Swapping Side Chains on a Minibinder for a DUF2147 Protein

The surface this binder covers is mostly β-strand, rich in tyrosines and edged with acidic residues. It belongs to a DUF2147 domain-containing protein from a Cytophagales bacterium, and the 94-residue helical binder lays its second helix across it. All structures and binding outcomes here are computed predictions, not measurements.

Target: MKVFGIVMAAIALAAQPSAESSSDALIGKWKADYEMEGEAFRVVYEFTLANGQLVGYARSMQDARDEESTNTLVMDNIVFLDGRGTANYSIDYEGERYEVEATLELTRPDRLTVRYSYYGYAEEEVWHKMK

Starting binder: MEEIRERRRRRGREILRVLERKGYSRLFILKFGRILFRVIDEPDEMDPEDAMKLIKIMRHVARSIDADEEELEIVEEFEEMLDDLEEEVRRRMQ

This is the structural model for those sequences.
Amino acid sequence: MKVFGIVMAAIALAAQPSAESSSDALIGKWKADYEMEGEAFRVVYEFTLANGQLVGYARSMQDARDEESTNTLVMDNIVFLDGRGTANYSIDYEGERYEVEATLELTRPDRLTVRYSYYGYAEEEVWHKMK
Amino acid sequence: MEEIRERRRRRGREILRVLERKGYSRLFILKFGRILFRVIDEPDEMDPEDAMKLIKIMRHVARSIDADEEELEIVEEFEEMLDDLEEEVRRRMQ
Repeated sequence: MKVFGIVMAAIALAAQPSAESSSDALIGKWKADYEMEGEAFRVVYEFTLANGQLVGYARSMQDARDEESTNTLVMDNIVFLDGRGTANYSIDYEGERYEVEATLELTRPDRLTVRYSYYGYAEEEVWHKMK
Repeated sequence: MEEIRERRRRRGREILRVLERKGYSRLFILKFGRILFRVIDEPDEMDPEDAMKLIKIMRHVARSIDADEEELEIVEEFEEMLDDLEEEVRRRMQ
């Protein structure tokens, strides 16, 4: 075997982005359960690639009455490495975009903790991988 | 007999129904409502300056509603509730 082949394998290994070991762990659908005024709600989120960039959508919302499709972009500018990362977490309202930085922590392959703070008041959400 | 907190919650539920009628997304209503009820229920669990900023956002949302004649009273009562809550927060800043 040529020495050149060994060098190319090492370069390929060194050049391989950690993104596969991190981004792939997020890709897919996640559910989050919420309670507001004694009522339960479930949102299905999805991390996927859009134009080669990892993004998060809210795909549906379920309450006691029904389930509604929404397909709203809620996360972009995601940086995720070794089970931890950050993202812009946003909700669009009447043509205005409300953004906050969120931290992401994958505590288990099927459990993602999403934390964000608005004006010093911390929010924490736990998203569970579907399937 | 209704406590001040329960009256504030009722105003909050009413404004959320108006948002729904005006076609706001359920995702927005959920996220807005969770913030709103936290401020109503736990205003002293946050920095008063932060609570004031959240109240300003809620007032902005309320004022952006294209309310019809029936809904105007609901919006006005909600803004009065925010004024009352704002006064409570200001007293803690002294």

Each candidate is built on, and compared with, the best design so far. Swaps are always in the binder.

Q: Binder I35, L54 and I57 lie against target Y118 or Y119, and F37 against target M36 and E37. What is the binding verdict on I35→D/F37→N/L54→V/I57→E?

A: Unfavorable: far weaker predicted binding. The candidate has no reliable placement on the target. Putting two acids where nonpolar side chains met tyrosine rings is a plausible cause, though no swap is isolated.

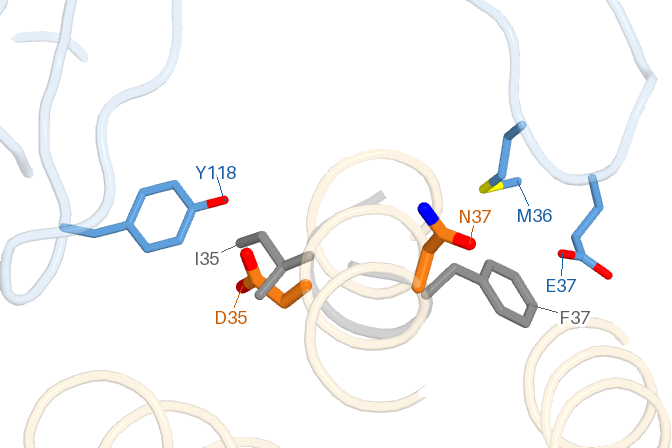
F37→N and I35→D, laid onto the earlier pose near target M36, E37 and Y118, with old side chains gray, new ones orange and target residues blue. Here and below, any dashes link polar atoms that lie close in one sampled model; the text goes by what most predictions agree on, which may be fewer bonds.

Q: Binder K31 hydrogen-bonds to target Y34, Y45 and Y89, forms a salt bridge with E125 and touches I91. Does K31→R make the binder less sticky?

A: Yes, much less, by prediction. Arginine keeps Y89 and I91 and reaches the backbone of target S90, but loses Y34, Y45 and E125. The site probably suits lysine's compact ammonium tip better than a broad, flat guanidinium of the same charge.

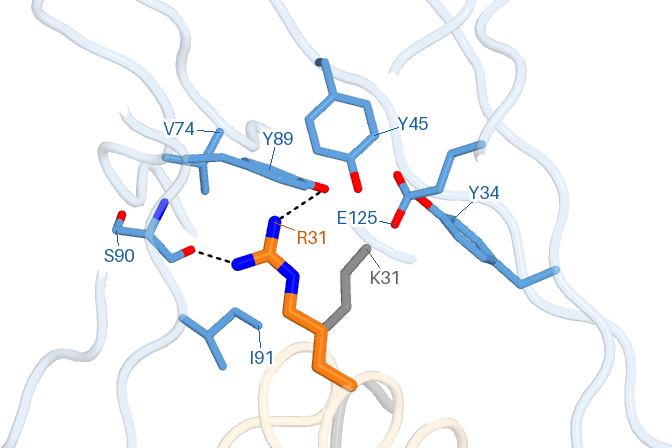
K31→R among target Y34, Y45, Y89, S90, I91 and E125.

Q: Binder F28 rests on target I91 and Y93. Is F28→L favorable or unfavorable?

A: Unfavorable, in the model. Leucine touches the same residues, but likely covers them less fully than an aromatic ring.

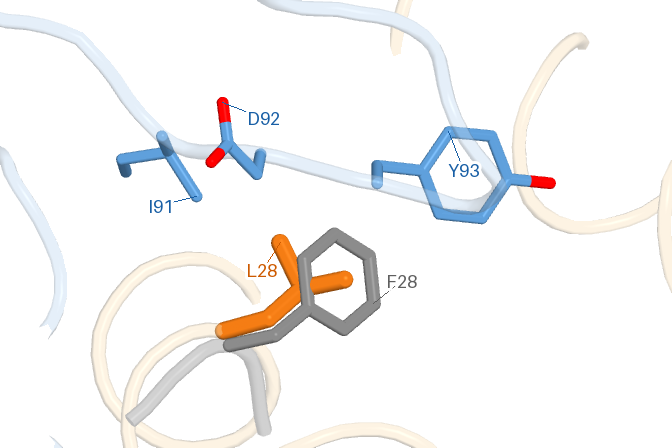
F28→L beside target I91, D92 and Y93.

Q: Binder F37 meets target M36 and E37, E42 has no steady partner, H60 grazes target E96 and Y98, and S64 hydrogen-bonds to target Y93. Will F37→Y/E42→L/H60→Y/S64→N bind worse?

A: Yes, it is predicted to. The new tyrosine at 37 keeps its partners, the one at 60 leans on target Y98, and L42 stays uninvolved. Binder N64 loses the bond to Y93, and K31 its bond to target Y89; either loss may contribute.

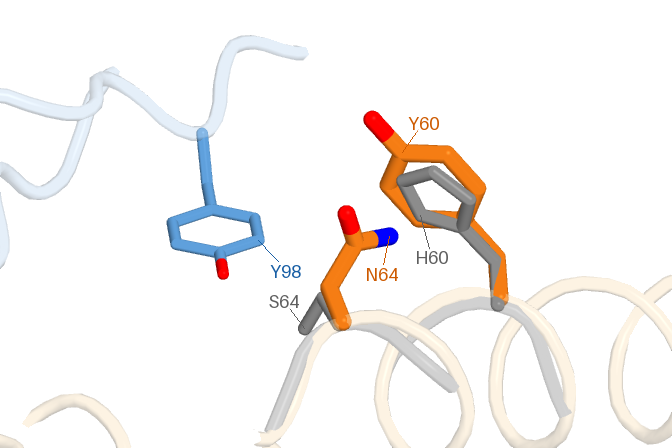
H60→Y and S64→N near target Y98, with the old binder laid onto the new pose.

Q: Binder I35 touches target Y118, D50 touches target Y119 and G120, M46 has no steady partner, and H60 skims target E96 and Y98. How does I35→W/M46→F/D50→L/H60→N compare with the best design so far?

A: It probably underperforms by a wide margin. Binder F46 and L50 reach target Y121, N60 makes no lasting contact, and W35 shifts to target Y116 and E123. Binder L54 also leaves target Y118, so tryptophan's bulk may be disturbing this patch.

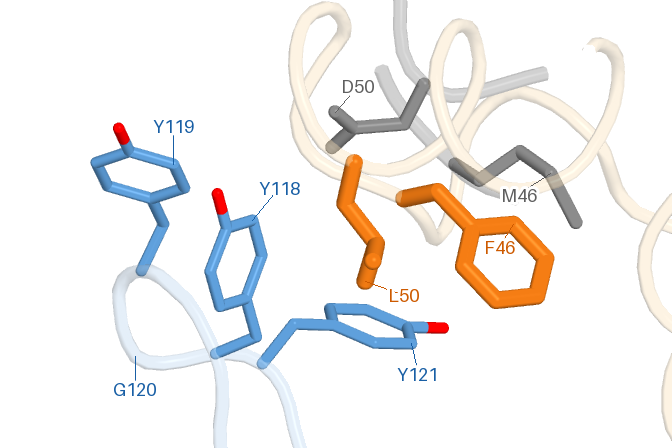
D50→L and M46→F by target Y118 through Y121.

Q: Binder R38 lies on target Y121 and pairs with E123, D50 meets target Y119 and G120, I57 meets Y119, and V61 meets Y93. What is the verdict on R38→L/D50→E/I57→M/V61→I?

A: Unfavorable: weaker computed binding. Binder L38 keeps Y121 without the salt bridge, E50 moves toward Y121, M57 stays on Y119, and I61 loses Y93. Binder K31 also loses target Y89, so the cost cannot be assigned to one change.

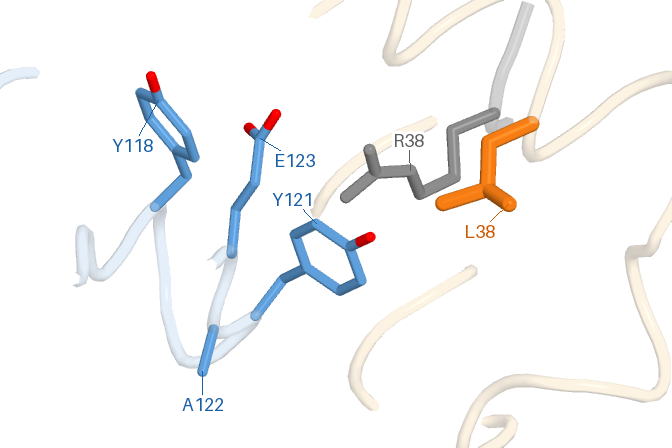
R38→L near target Y118, Y121 and E123.

Q: Binder M46 sits in a loop with no steady target contact. Is the binder less sticky with M46→F alone?

A: No, it is predicted to be stickier, and this becomes the best design so far. The ring settles on target G120 and Y121, probably because glycine leaves room for a flat group to approach the backbone and the neighboring tyrosine. This swap also appeared in an unsuccessful group, whose result hid its value.

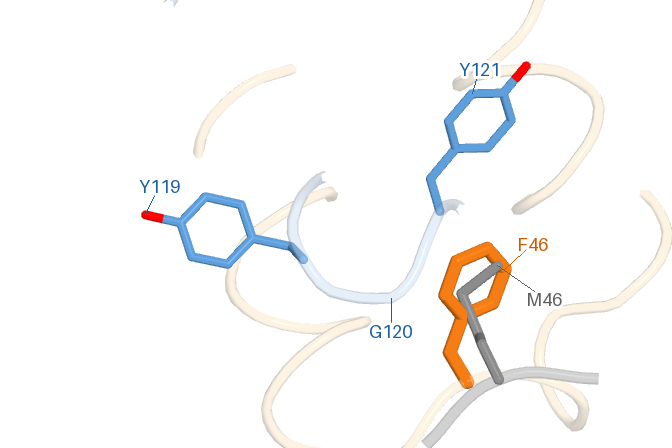
M46→F beside target Y119, G120 and Y121.

Q: Binder L54, in the third helix, nestles against target Y118 and Y119. Is L54→E favorable or unfavorable?

A: Strongly unfavorable, by prediction. Glutamate only grazes those rings, binder F46 loses target G120, and binder S64 loses its bond to target Y93. A carboxylate is costly to strip of water, which likely makes it a poor match for this aromatic patch.

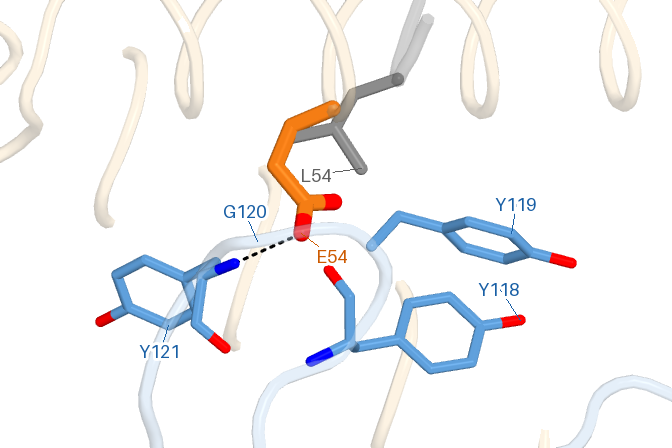
L54→E facing target Y118 through Y121.

Q: Binder R9 now grazes target E37, Y24 lies on target Y93 and E94, K53 touches Y119, and S64 hydrogen-bonds to Y93. Will R9→K/Y24→K/K53→N/S64→T bind worse?

A: No, it is expected to bind better, and all four swaps carry forward. Binder K9 and K24 form salt bridges with target E37 and E94, and N53 stays on Y119. Binder T64 keeps the hydrogen bond and also presses against Y93. Charge pairing and threonine's extra methyl may both help, but neither is tested alone.

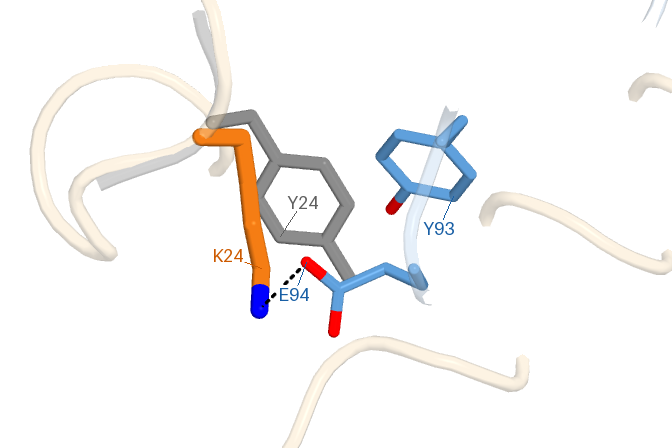
Y24→K beside target Y93 and E94.

Q: Binder L27 touches target V43 and I91; F28 touches target I91, Y93 and Y98; L30 touches target Y34, M36, F41 and M61; and K31 bonds to three tyrosines and E125. How does L27→A/F28→M/L30→F/K31→T compare?

A: It probably falls far short. Binder A27 and M28 hardly reach the target, F30 loses M36, and T31 only touches I91. Losing central packing and the lysine's bonds together likely explains the drop.

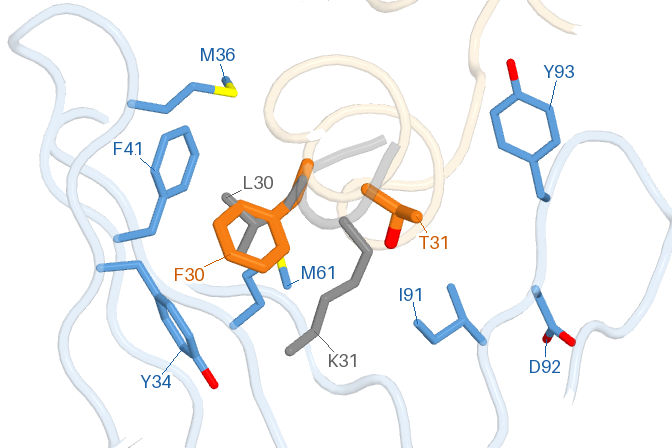
L30→F and K31→T near target Y34, M36, F41, M61 and I91.

Q: Binder E20 brushes target R65, I35 now rests on target Y121, F37 on M36 and E37, and L54 on Y118 and Y119. What is the verdict on E20→D/I35→T/F37→M/L54→M?

A: Unfavorable: much weaker modelled binding. Binder D20 gains a salt bridge with R65, but T35 only skims Y118, M37 keeps just E37, and M54 moves to Y121. The new charge pair apparently cannot offset the looser nonpolar fit.

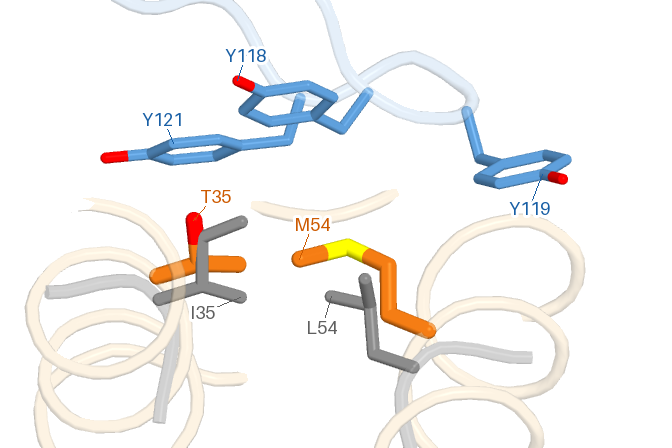
L54→M and I35→T near target Y118, Y119 and Y121.

Q: Binder G33 is just within reach of target M36, while I35, F37 and L54 sit as before. Does G33→F/I35→V/F37→K/L54→M make the binder less sticky?

A: Yes, far less, as computed. Binder F33 covers target M36 and E37, K37 has no steady partner, and V35 and M54 both touch target Y121. Methionine again leaves Y118 and Y119, a possible cause, though binder L27 and L30 lose contacts too.

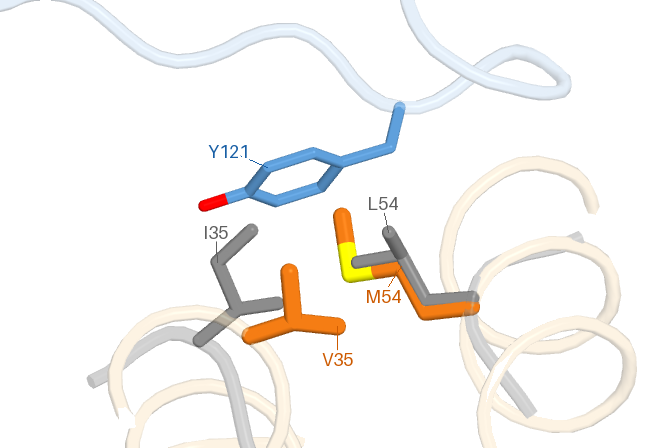
L54→M and I35→V by target Y121, with the old binder laid onto the new pose.

Q: Binder R26 touches target M61 and pairs with D63, D66 and E68; R38 meets target Y121 and E123; F46 covers G120 and Y121; and H60 now hydrogen-bonds to target E96. Is R26→K/R38→S/F46→Y/H60→K favorable or unfavorable?

A: Neither; the prediction looks neutral, and the swaps are not kept. Binder K26 still pairs with D63 and D66, S38 touches only Y121, Y46 keeps both partners, and K60 forms a salt bridge with E96. These positions seem tolerant, though gains and losses could be cancelling.

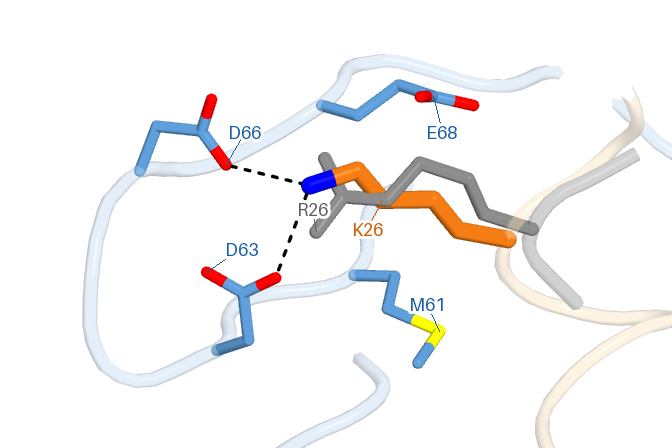
R26→K among target M61, D63, D66 and E68.

Q: Binder L19 grazes target Y93, F28 lies on target I91, Y93 and Y98, K31 bonds to its tyrosines and E125, and F37 meets M36 and E37. Will L19→F/F28→K/K31→E/F37→W bind worse?

A: Yes, far worse in the model. Binder F19 finds no steady partner, W37 keeps its contacts, and K28 trades its packing for a bond to the backbone of target D92. Binder E31 loses all the lysine's bonds, and a negative charge likely suits a site beside target E125 poorly.

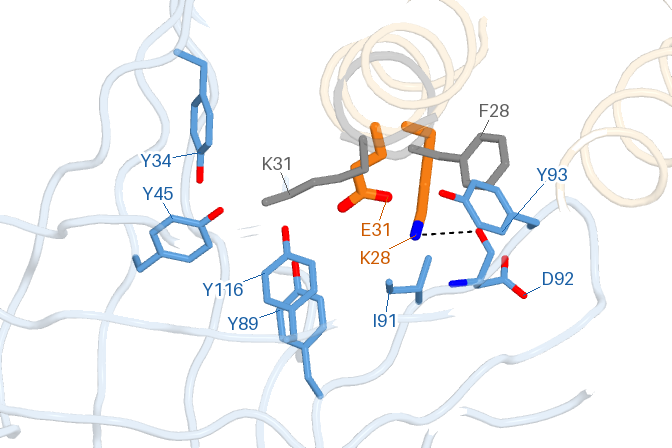
K31→E and F28→K near target Y34, Y45, Y89, I91, D92 and Y93.

Q: Binder L27 meets target V43 and I91; L30 meets target Y34, M36, F41 and M61; F46 covers G120 and Y121; and I57 touches Y118 and Y119. How does L27→N/L30→V/F46→W/I57→V compare?

A: It probably does much worse. Binder N27 makes only glancing contacts, V30 keeps just F41 and M61, W46 loses G120, and V57 shifts to target Y98. Smaller or polar replacements plausibly leave the nonpolar center underfilled.

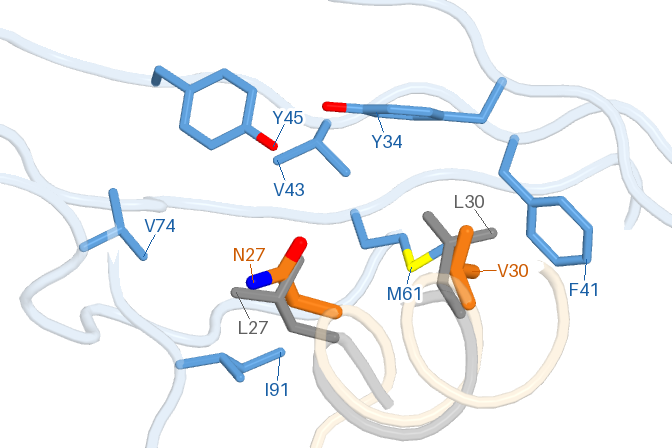
L30→V and L27→N near target Y34, F41, V43, M61 and I91.

Q: Binder F37 lies on target M36 and E37. What is the verdict on F37→R?

A: Indifferent: no real predicted change, so phenylalanine stays. Arginine pairs with target E37, while binder K9 and R13 lose their salt bridges to it and binder R38 loses its bridge to target E123. The gain and losses may offset each other.

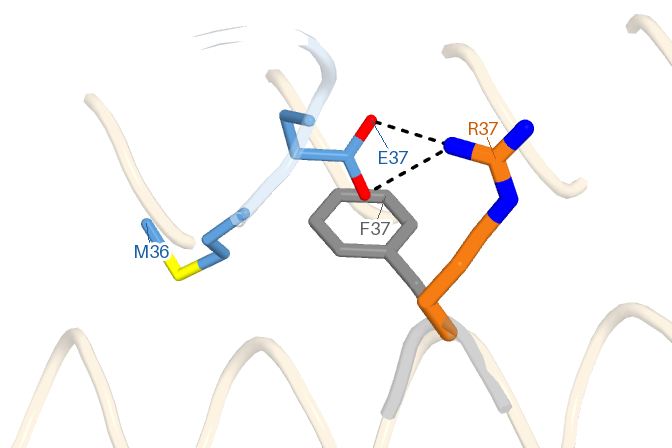
F37→R beside target M36 and E37.

Q: Binder R13, in the first helix, forms a salt bridge with target E37. Is the binder less sticky with R13→F?

A: No, it is predicted to be about equally sticky, and arginine stays. The ring rests against E37 instead. That salt bridge may be dispensable because binder K9 pairs with the same glutamate.

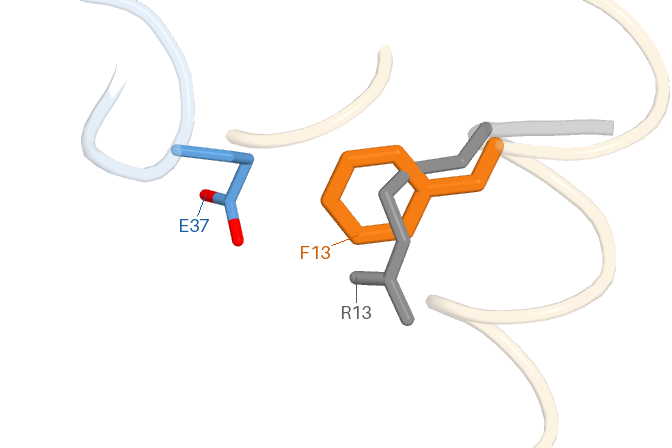
R13→F beside target E37.

Q: Binder R34 lies on target Y34 and M36, bonds to the E35 backbone and pairs with E123. Binder F28 and V61 both touch target Y93, and K31 holds its tyrosines and E125. Is F28→L/K31→T/R34→I/V61→I favorable or unfavorable?

A: Very unfavorable, as modelled. Binder L28 loses target Y98, T31 only touches target I91, and I34 keeps its packing but no polar bonds. Binder I61 gains a backbone hydrogen bond to Y93, which likely cannot make up for the bonds lost at 31 and 34.

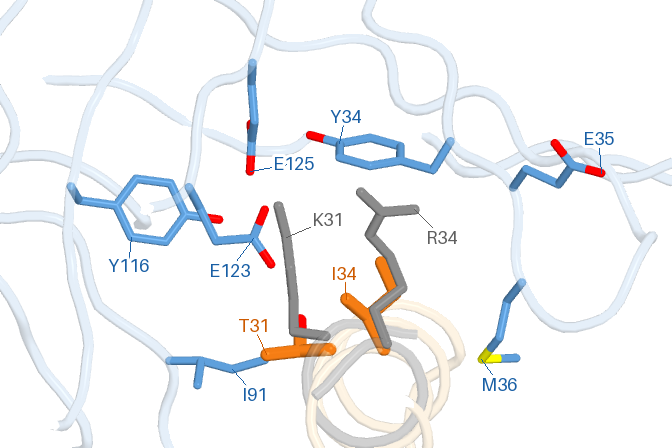
R34→I and K31→T near target Y34, E35, M36, I91, E123 and E125.

The best design overall carries R9→K/Y24→K/M46→F/K53→N/S64→T. It is predicted to bind far better than the starting binder, with a confidently modelled interface.

Final binder: MEEIRERRKRRGREILRVLERKGKSRLFILKFGRILFRVIDEPDEFDPEDAMNLIKIMRHVARTIDADEEELEIVEEFEEMLDDLEEEVRRRMQ

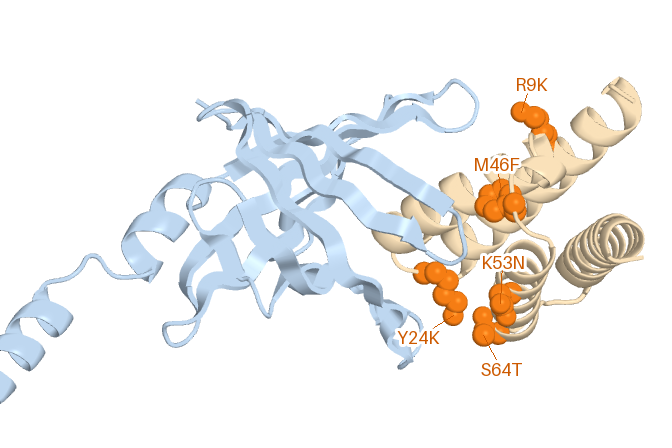
The final complex, with the target pale blue, the binder pale orange and side chains that differ from the start as orange spheres.

The predictions favor lysine at binder position 31, facing target Y34, Y45, Y89 and E125, and phenylalanine at 28, over target I91 and Y93. They also favor leucine at 54, against target Y118 and Y119, and phenylalanine at 46, on G120 and Y121, where tyrosine may also serve. Grouped swaps give less direct support to keeping binder L27, L30, R34, I35 and I57, and to placing lysines at 9 and 24 and threonine at 64. Binder positions 13 and 37 appear more forgiving. The changes to avoid are any of the tested replacements for K31, an acid at 54, a smaller side chain at 28, and probably shrinking the nonpolar residues at the center.